The binder described here covered a largely helical face of acyl carrier protein, where a strip of hydrophobic side chains ran between several acidic residues and a loop bearing an arginine. Every structure and binding outcome below was computed, and none was measured.

Target sequence: MERIAAWLHEKNPGLDGPIDVDEDLIEARLIDSMDFLEFIDLLEEISGDSIDLQDVTIDDFRTLGRVERRFLTAPGTAAAPAAAG

Starting minibinder, 92 residues: STPDERLSMLIGLLADFFFESAKSVERDAKKNGAESPAAVVLQFMMAFVKAAQGKSSKALQARIFKAFGEKLFAENLEFYKIFVEALKKMAN

Predicted structure:
Amino acid sequence: MERIAAWLHEKNPGLDGPIDVDEDLIEARLIDSMDFLEFIDLLEEISGDSIDLQDVTIDDFRTLGRVERRFLTAPGTAAAPAAAG
Amino acid sequence: STPDERLSMLIGLLADFFFESAKSVERDAKKNGAESPAAVVLQFMMAFVKAAQGKSSKALQARIFKAFGEKLFAENLEFYKIFVEALKKMAN
Repeated sequence: MERIAAWLHEKNPGLDGPIDVDEDLIEARLIDSMDFLEFIDLLEEISGDSIDLQDVTIDDFRTLGRVERRFLTAPGTAAAPAAAG
Repeated sequence: STPDERLSMLIGLLADFFFESAKSVERDAKKNGAESPAAVVLQFMMAFVKAAQGKSSKALQARIFKAFGEKLFAENLEFYKIFVEALKKMAN
């Protein structure tokens, strides 16, 4: 999440303070169409994997909270490592 | 899954983003009392067209602009006319 916030500050030099996780990034113009492909590249770099675009809409990018839940949520950890291979 | 399918999905998302941005530009122009909000939207769309021309092949540009035109025609005929005007201005 910190890298996304840093990127948004880089694109928006007049932006002060933390970005609210529920702020509408599109309405506030913190992300625009010219930045979108770069934003996708950044999300793939953070997650370490290609993003599956099936059923993705612009609403999935509308807030930092949505981006984290859709693209950056880690899978669950194994419950018991002992005897299992 | 194929590169072409992924590209089509990306272009669709770009078109949705562009339309939302154009609506925001129009709202701000009206809020600021602009004499012609359409002229302000035209300047925005010309900037986008210029950027796309510098970053993409003519074949890719055609796919992008077709998707944007279809989205605008479906959602806002006034914006569609402005987008076509931007394309004509950048062709000169």

In the starting model, binder helix 1 laid L10, L13 and F17 along the strip, which included target I26, F36, L37, L53 and I58. Salt bridges flanked it, from binder R6 to target E44 at one end and from binder D28 to target R29 at the other. Helix 2 covered target S33 and M34. Each mutant was made from the running best and compared with it.

## Mutant 1: S56Y

S56Y scored above the start and became the running best. The serine, in a binder loop, had no lasting contact with the target, whereas tyrosine reached target L37. Its ring probably helped by covering more of the hydrophobic strip.

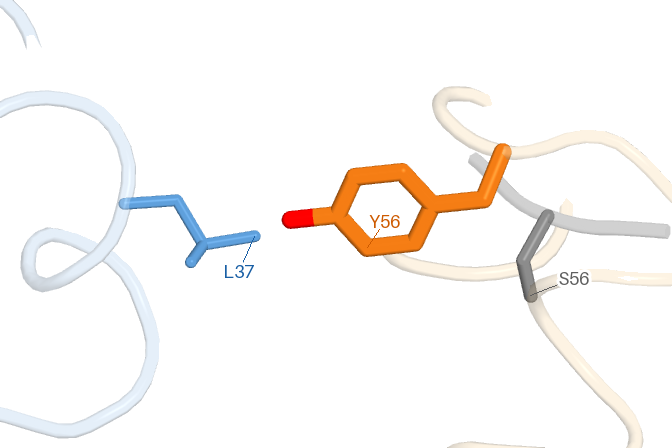
S56Y beside target L37, with the old side chain in gray, the new one in orange and the target in blue. Each close-up shows one of several predicted models, with close polar atoms joined by dashes; a bond that most other predictions lack is treated as absent in the text.

## Mutant 2: R6M

R6M was predicted to be strongly deleterious. On helix 1, arginine had paired with target E44, hydrogen-bonded to the backbone of I51 and leaned on L53. The mutant could not be placed confidently, plausibly because methionine can supply neither polar interaction.

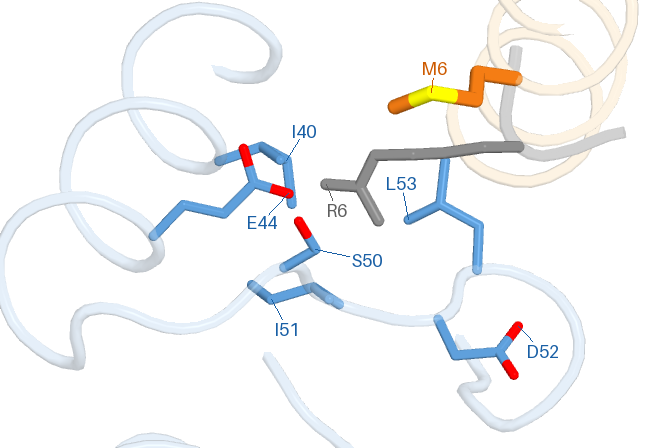
R6M near target E44, I51 and L53.

## Mutant 3: V25D

V25D came out behind in the prediction. The helix 1 valine had only grazed target R29, yet aspartate left the binding mode uncertain. That faint contact does little to explain the loss, though aspartate's poor fit in helices may have mattered.

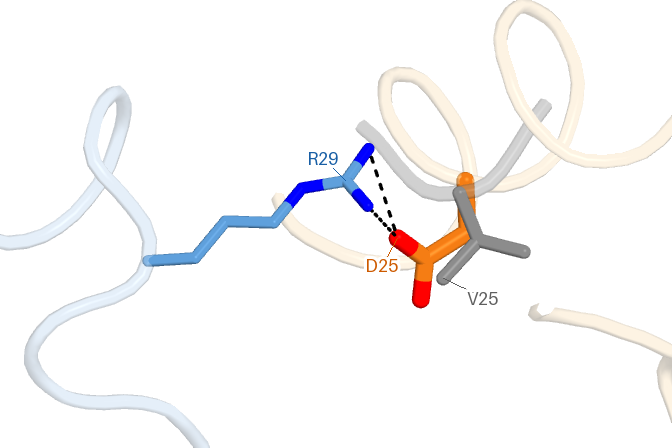
V25D beside target R29.

## Mutant 4: V25I

V25I was predicted to be neutral and was not kept. Isoleucine rested more fully against target R29 than valine had, but the extra nonpolar contact brought no evident benefit.

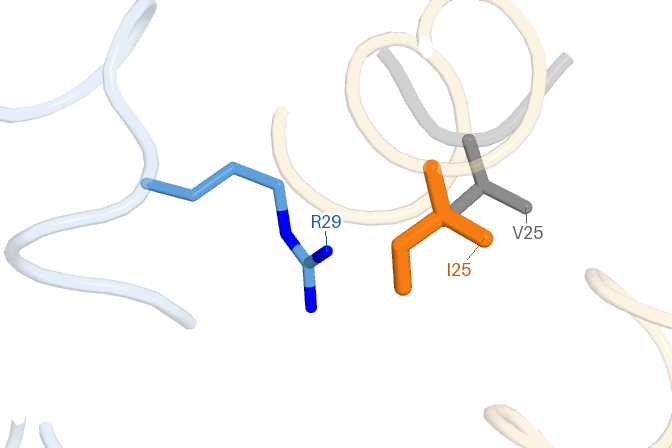
V25I beside target R29.

## Mutant 5: L13D+A51F

L13D+A51F scored far below the running best. L13 on helix 1 had nestled against target F36, V56 and T57, while A51 on helix 2 met target M34. No reliable complex emerged. Burying a charge or crowding the methionine could each be responsible.

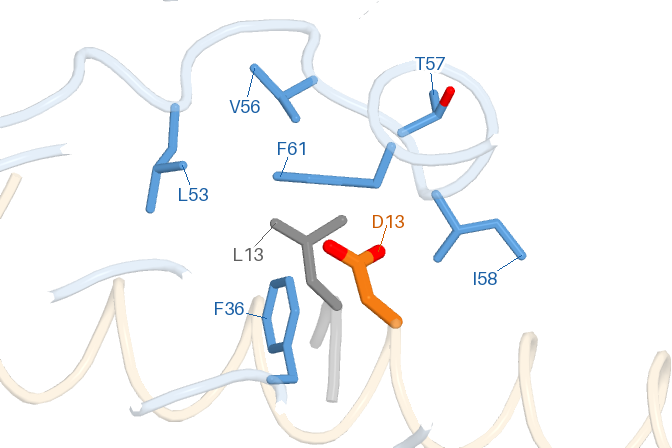
L13D among target F36, V56 and T57.

## Mutant 6: L13S+D28F

L13S+D28F was expected to be a much weaker binder. Both changes lay on helix 1, removing the leucine that covered target F36, V56 and T57 and the charge that paired with target R29. The mutant's placement was uncertain, and the two effects could not be separated.

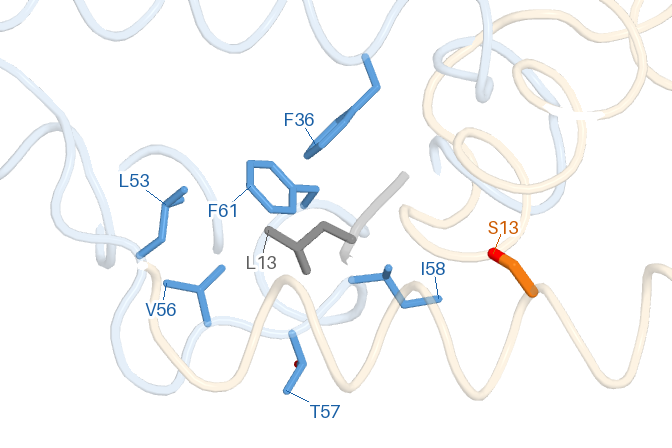
L13S among target F36, V56 and T57.

## Mutant 7: L10R

L10R scored below the running best. Arginine kept the helix 1 leucine's contacts with target I40 and L53 and added salt bridges to D41 and E44. Other contacts shifted: binder K55 gained target M34, for example, while binder R6 lost L53 and binder E20 lost I58. The new bridges may not have repaid the cost of drawing a charge out of water onto a hydrophobic surface.

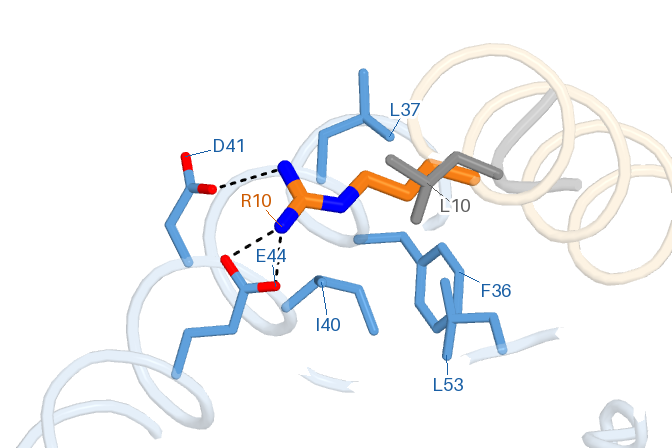
L10R with target I40, D41, E44 and L53.

## Mutant 8: F17D

The prediction put F17D far behind. From the middle of helix 1, phenylalanine had touched target I26, I31, D32, S33, F36, I58 and F61. Aspartate gave no dependable complex, probably because a short, charged side chain suits neither this mostly nonpolar hollow nor the nearby target D32.

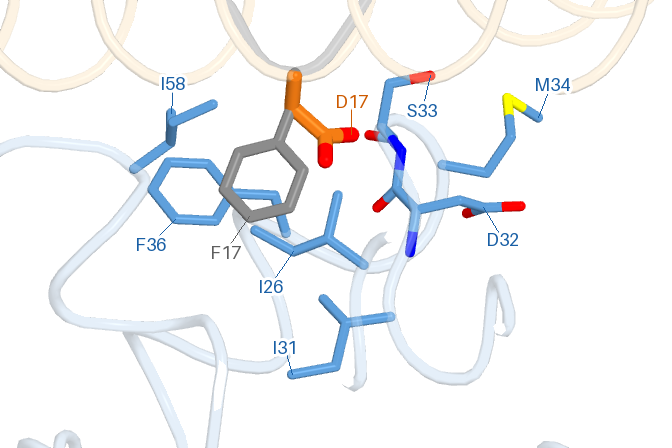
F17D facing target I26, D32, F36 and I58.

## Mutant 9: F44T

F44T scored about level with the running best and was not carried forward. The helix 2 phenylalanine had merely brushed target S33, and threonine made no persistent contact, suggesting that the ring was dispensable.

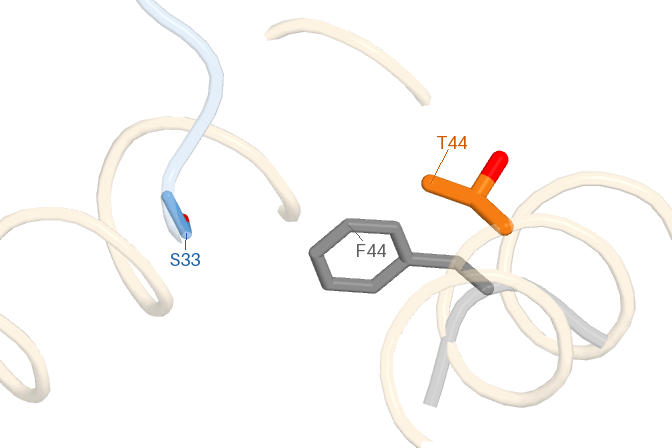
F44T near target S33.

## Mutant 10: S24R

S24R was predicted to be deleterious. The small helix 1 serine had sat against target R29, and its replacement left the binder's position in doubt. A second arginine there may have brought both crowding and charge repulsion.

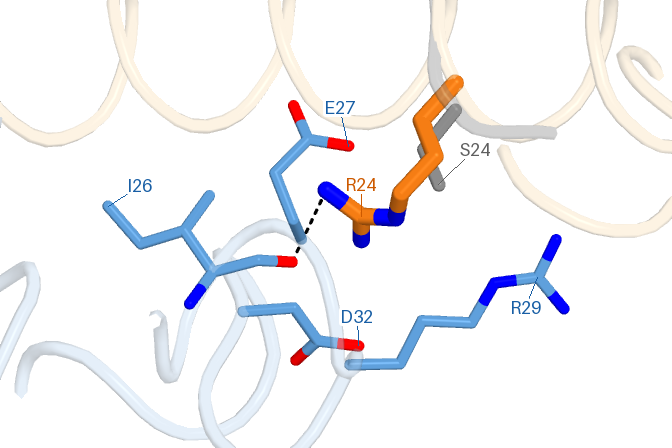
S24R near target E27 and R29.

## Mutant 11: S21N+F48S

S21N+F48S came out ahead in the prediction, and both changes joined S56Y in the running best. On helix 1, S21 had only skimmed target D32 and S33, while the longer asparagine hydrogen-bonded to the S33 backbone. On helix 2, F48 had covered target S33 and M34, whereas serine hardly reached M34.

Binder F17 and F18 lost contact with target D32 and S33, respectively. In exchange, binder K55 gained a hydrogen bond to the target M34 backbone and a salt bridge to D35, and binder F68 met M34. The new polar contacts may explain the gain, but neither change can be credited alone.

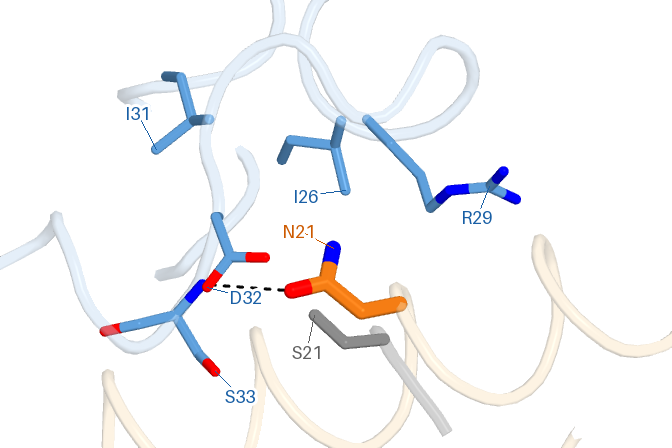
S21N beside target I31, D32 and S33.

## Mutant 12: R6L+F17N

R6L+F17N scored far below the new running best. Leucine could not reproduce the arginine's bonds to target E44 and I51, and asparagine put a polar amide where the ring had met target I26, F36 and I58. Either helix 1 change could account for the lack of a convincing complex.

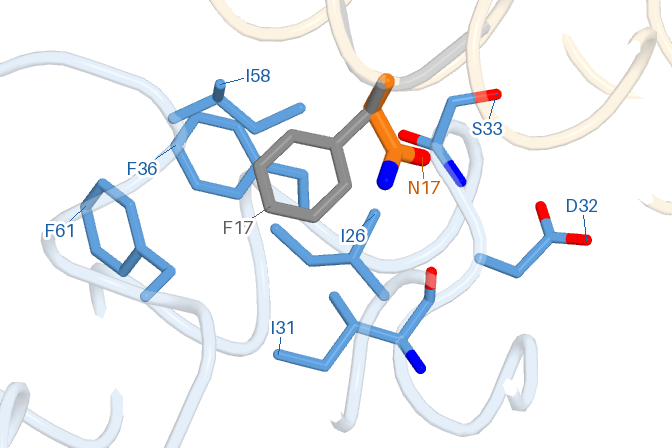
F17N facing target I26, F36 and I58.

## Mutant 13: D28W

With D28W, the design was expected to be a much weaker binder. Tryptophan removed the helix 1 salt bridge to target R29, and no clear binding mode remained. An aromatic ring can stack on arginine, but here it apparently could not replace the charge pair.

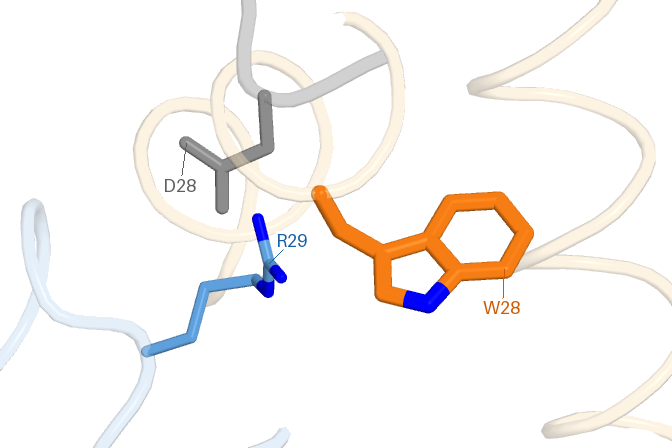
D28W beside target R29.

## Mutant 14: D16L+V25A

D16L+V25A fell far behind in the prediction. On helix 1, D16 had lain against target I58, and V25 by now rested on target R29. The mutant could not be positioned reliably. Leucine might seem a good neighbor for isoleucine, and alanine offers less surface than valine, but these contacts do not reveal which change did the harm.

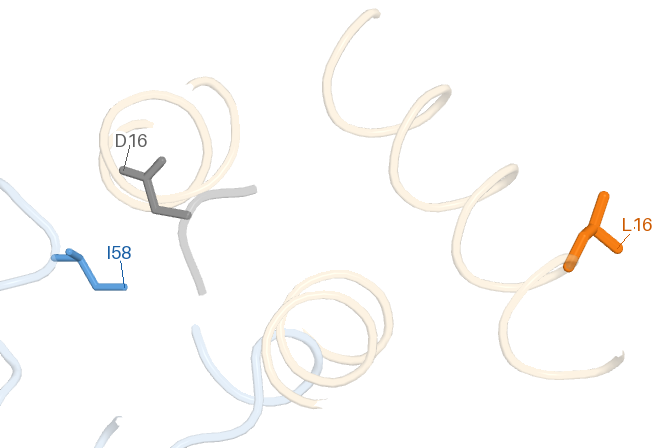
D16L beside target I58.

## Mutant 15: D28Y

D28Y was predicted to be strongly deleterious. Like tryptophan, tyrosine gave up the salt bridge to target R29 and left the complex unresolved. Together, the two results suggested a preference for a small, acidic side chain here.

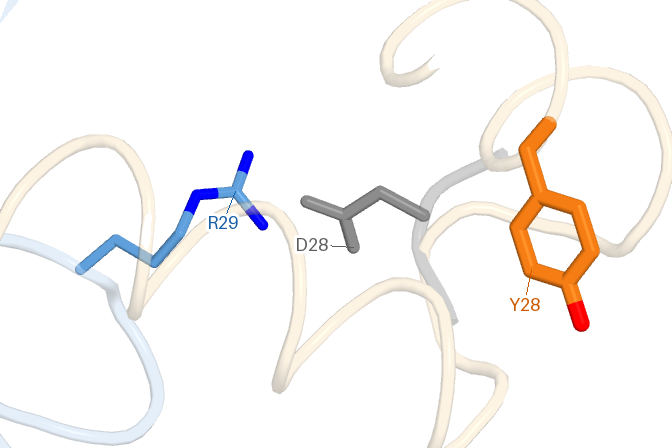
D28Y beside target R29.

## Mutant 16: F44D

F44D scored far below the running best. The phenylalanine had made only glancing contact with target D32, yet aspartate yielded no trustworthy placement. Since threonine was tolerated in an earlier design, the charge was the likelier problem, perhaps repelling target D32 or unsettling binder helix 2.

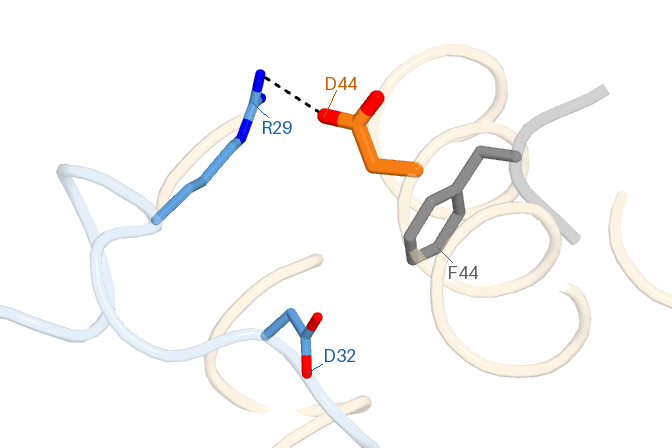
F44D near target R29 and D32.

## Mutant 17: F17I

F17I was expected to be a much stronger binder and became the running best. Isoleucine retained contact with target I26, S33, F36 and I58 while giving up I31 and F61, and binder K55 gained a salt bridge to target E38. A smaller side chain that was still hydrophobic may have let the helices seat more comfortably.

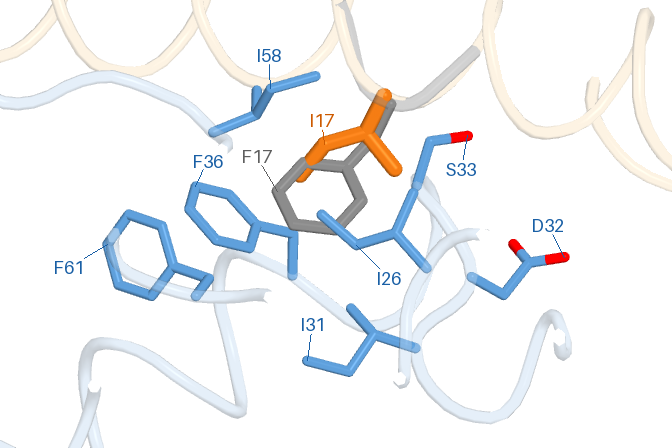
F17I among target I26, S33, F36 and I58.

## Mutant 18: F68I

F68I was predicted to be beneficial and was kept. The helix 3 phenylalanine had pressed on target M34, which isoleucine scarcely reached. Binder F18, S48 and A52 closed around the methionine instead, suggesting that removing the ring made room. Binder L14 lost target F36 and L37, but binder E20 no longer sat near the like-charged target E27.

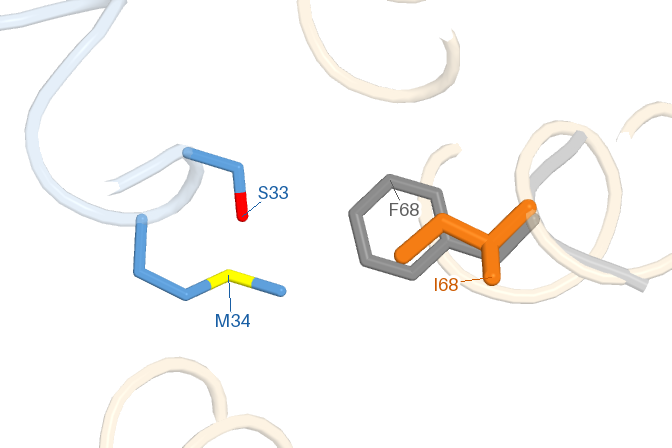
F68I near target S33 and M34.

## The final design and what the target favors

The overall best was F17I+S21N+F48S+S56Y+F68I, which scored far above the start and had a confidently predicted interface.

Final sequence: STPDERLSMLIGLLADIFFENAKSVERDAKKNGAESPAAVVLQFMMASVKAAQGKYSKALQARIFKAIGEKLFAENLEFYKIFVEALKKMAN

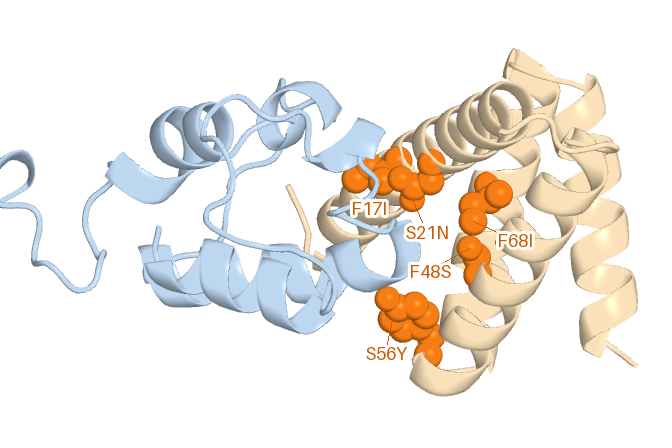
The whole final complex, with the target in pale blue, the binder in pale orange and side chains that differ from the start as orange spheres.

The predictions favored a helix with a nonpolar center: binder L10, L13 and I17 against the target's hydrophobic strip, with isoleucine much preferred to phenylalanine at position 17. They also favored charged anchors at both ends, binder R6 for target E44 and binder D28 for target R29. Near that target arginine, serine suited binder position 24, and valine or isoleucine suited position 25.

Around target S33 and M34, the favored binder had less aromatic bulk, with I68 and the jointly introduced S48 and backbone-bonding N21. Binder K55 paired with target D35 and E38, and binder Y56 covered target L37.

The predictions argued against charges in the nonpolar center, even one that formed salt bridges, and against uncharged replacements for either anchor. They also disfavored arginine at binder position 24 and aspartate at positions 25 and 44.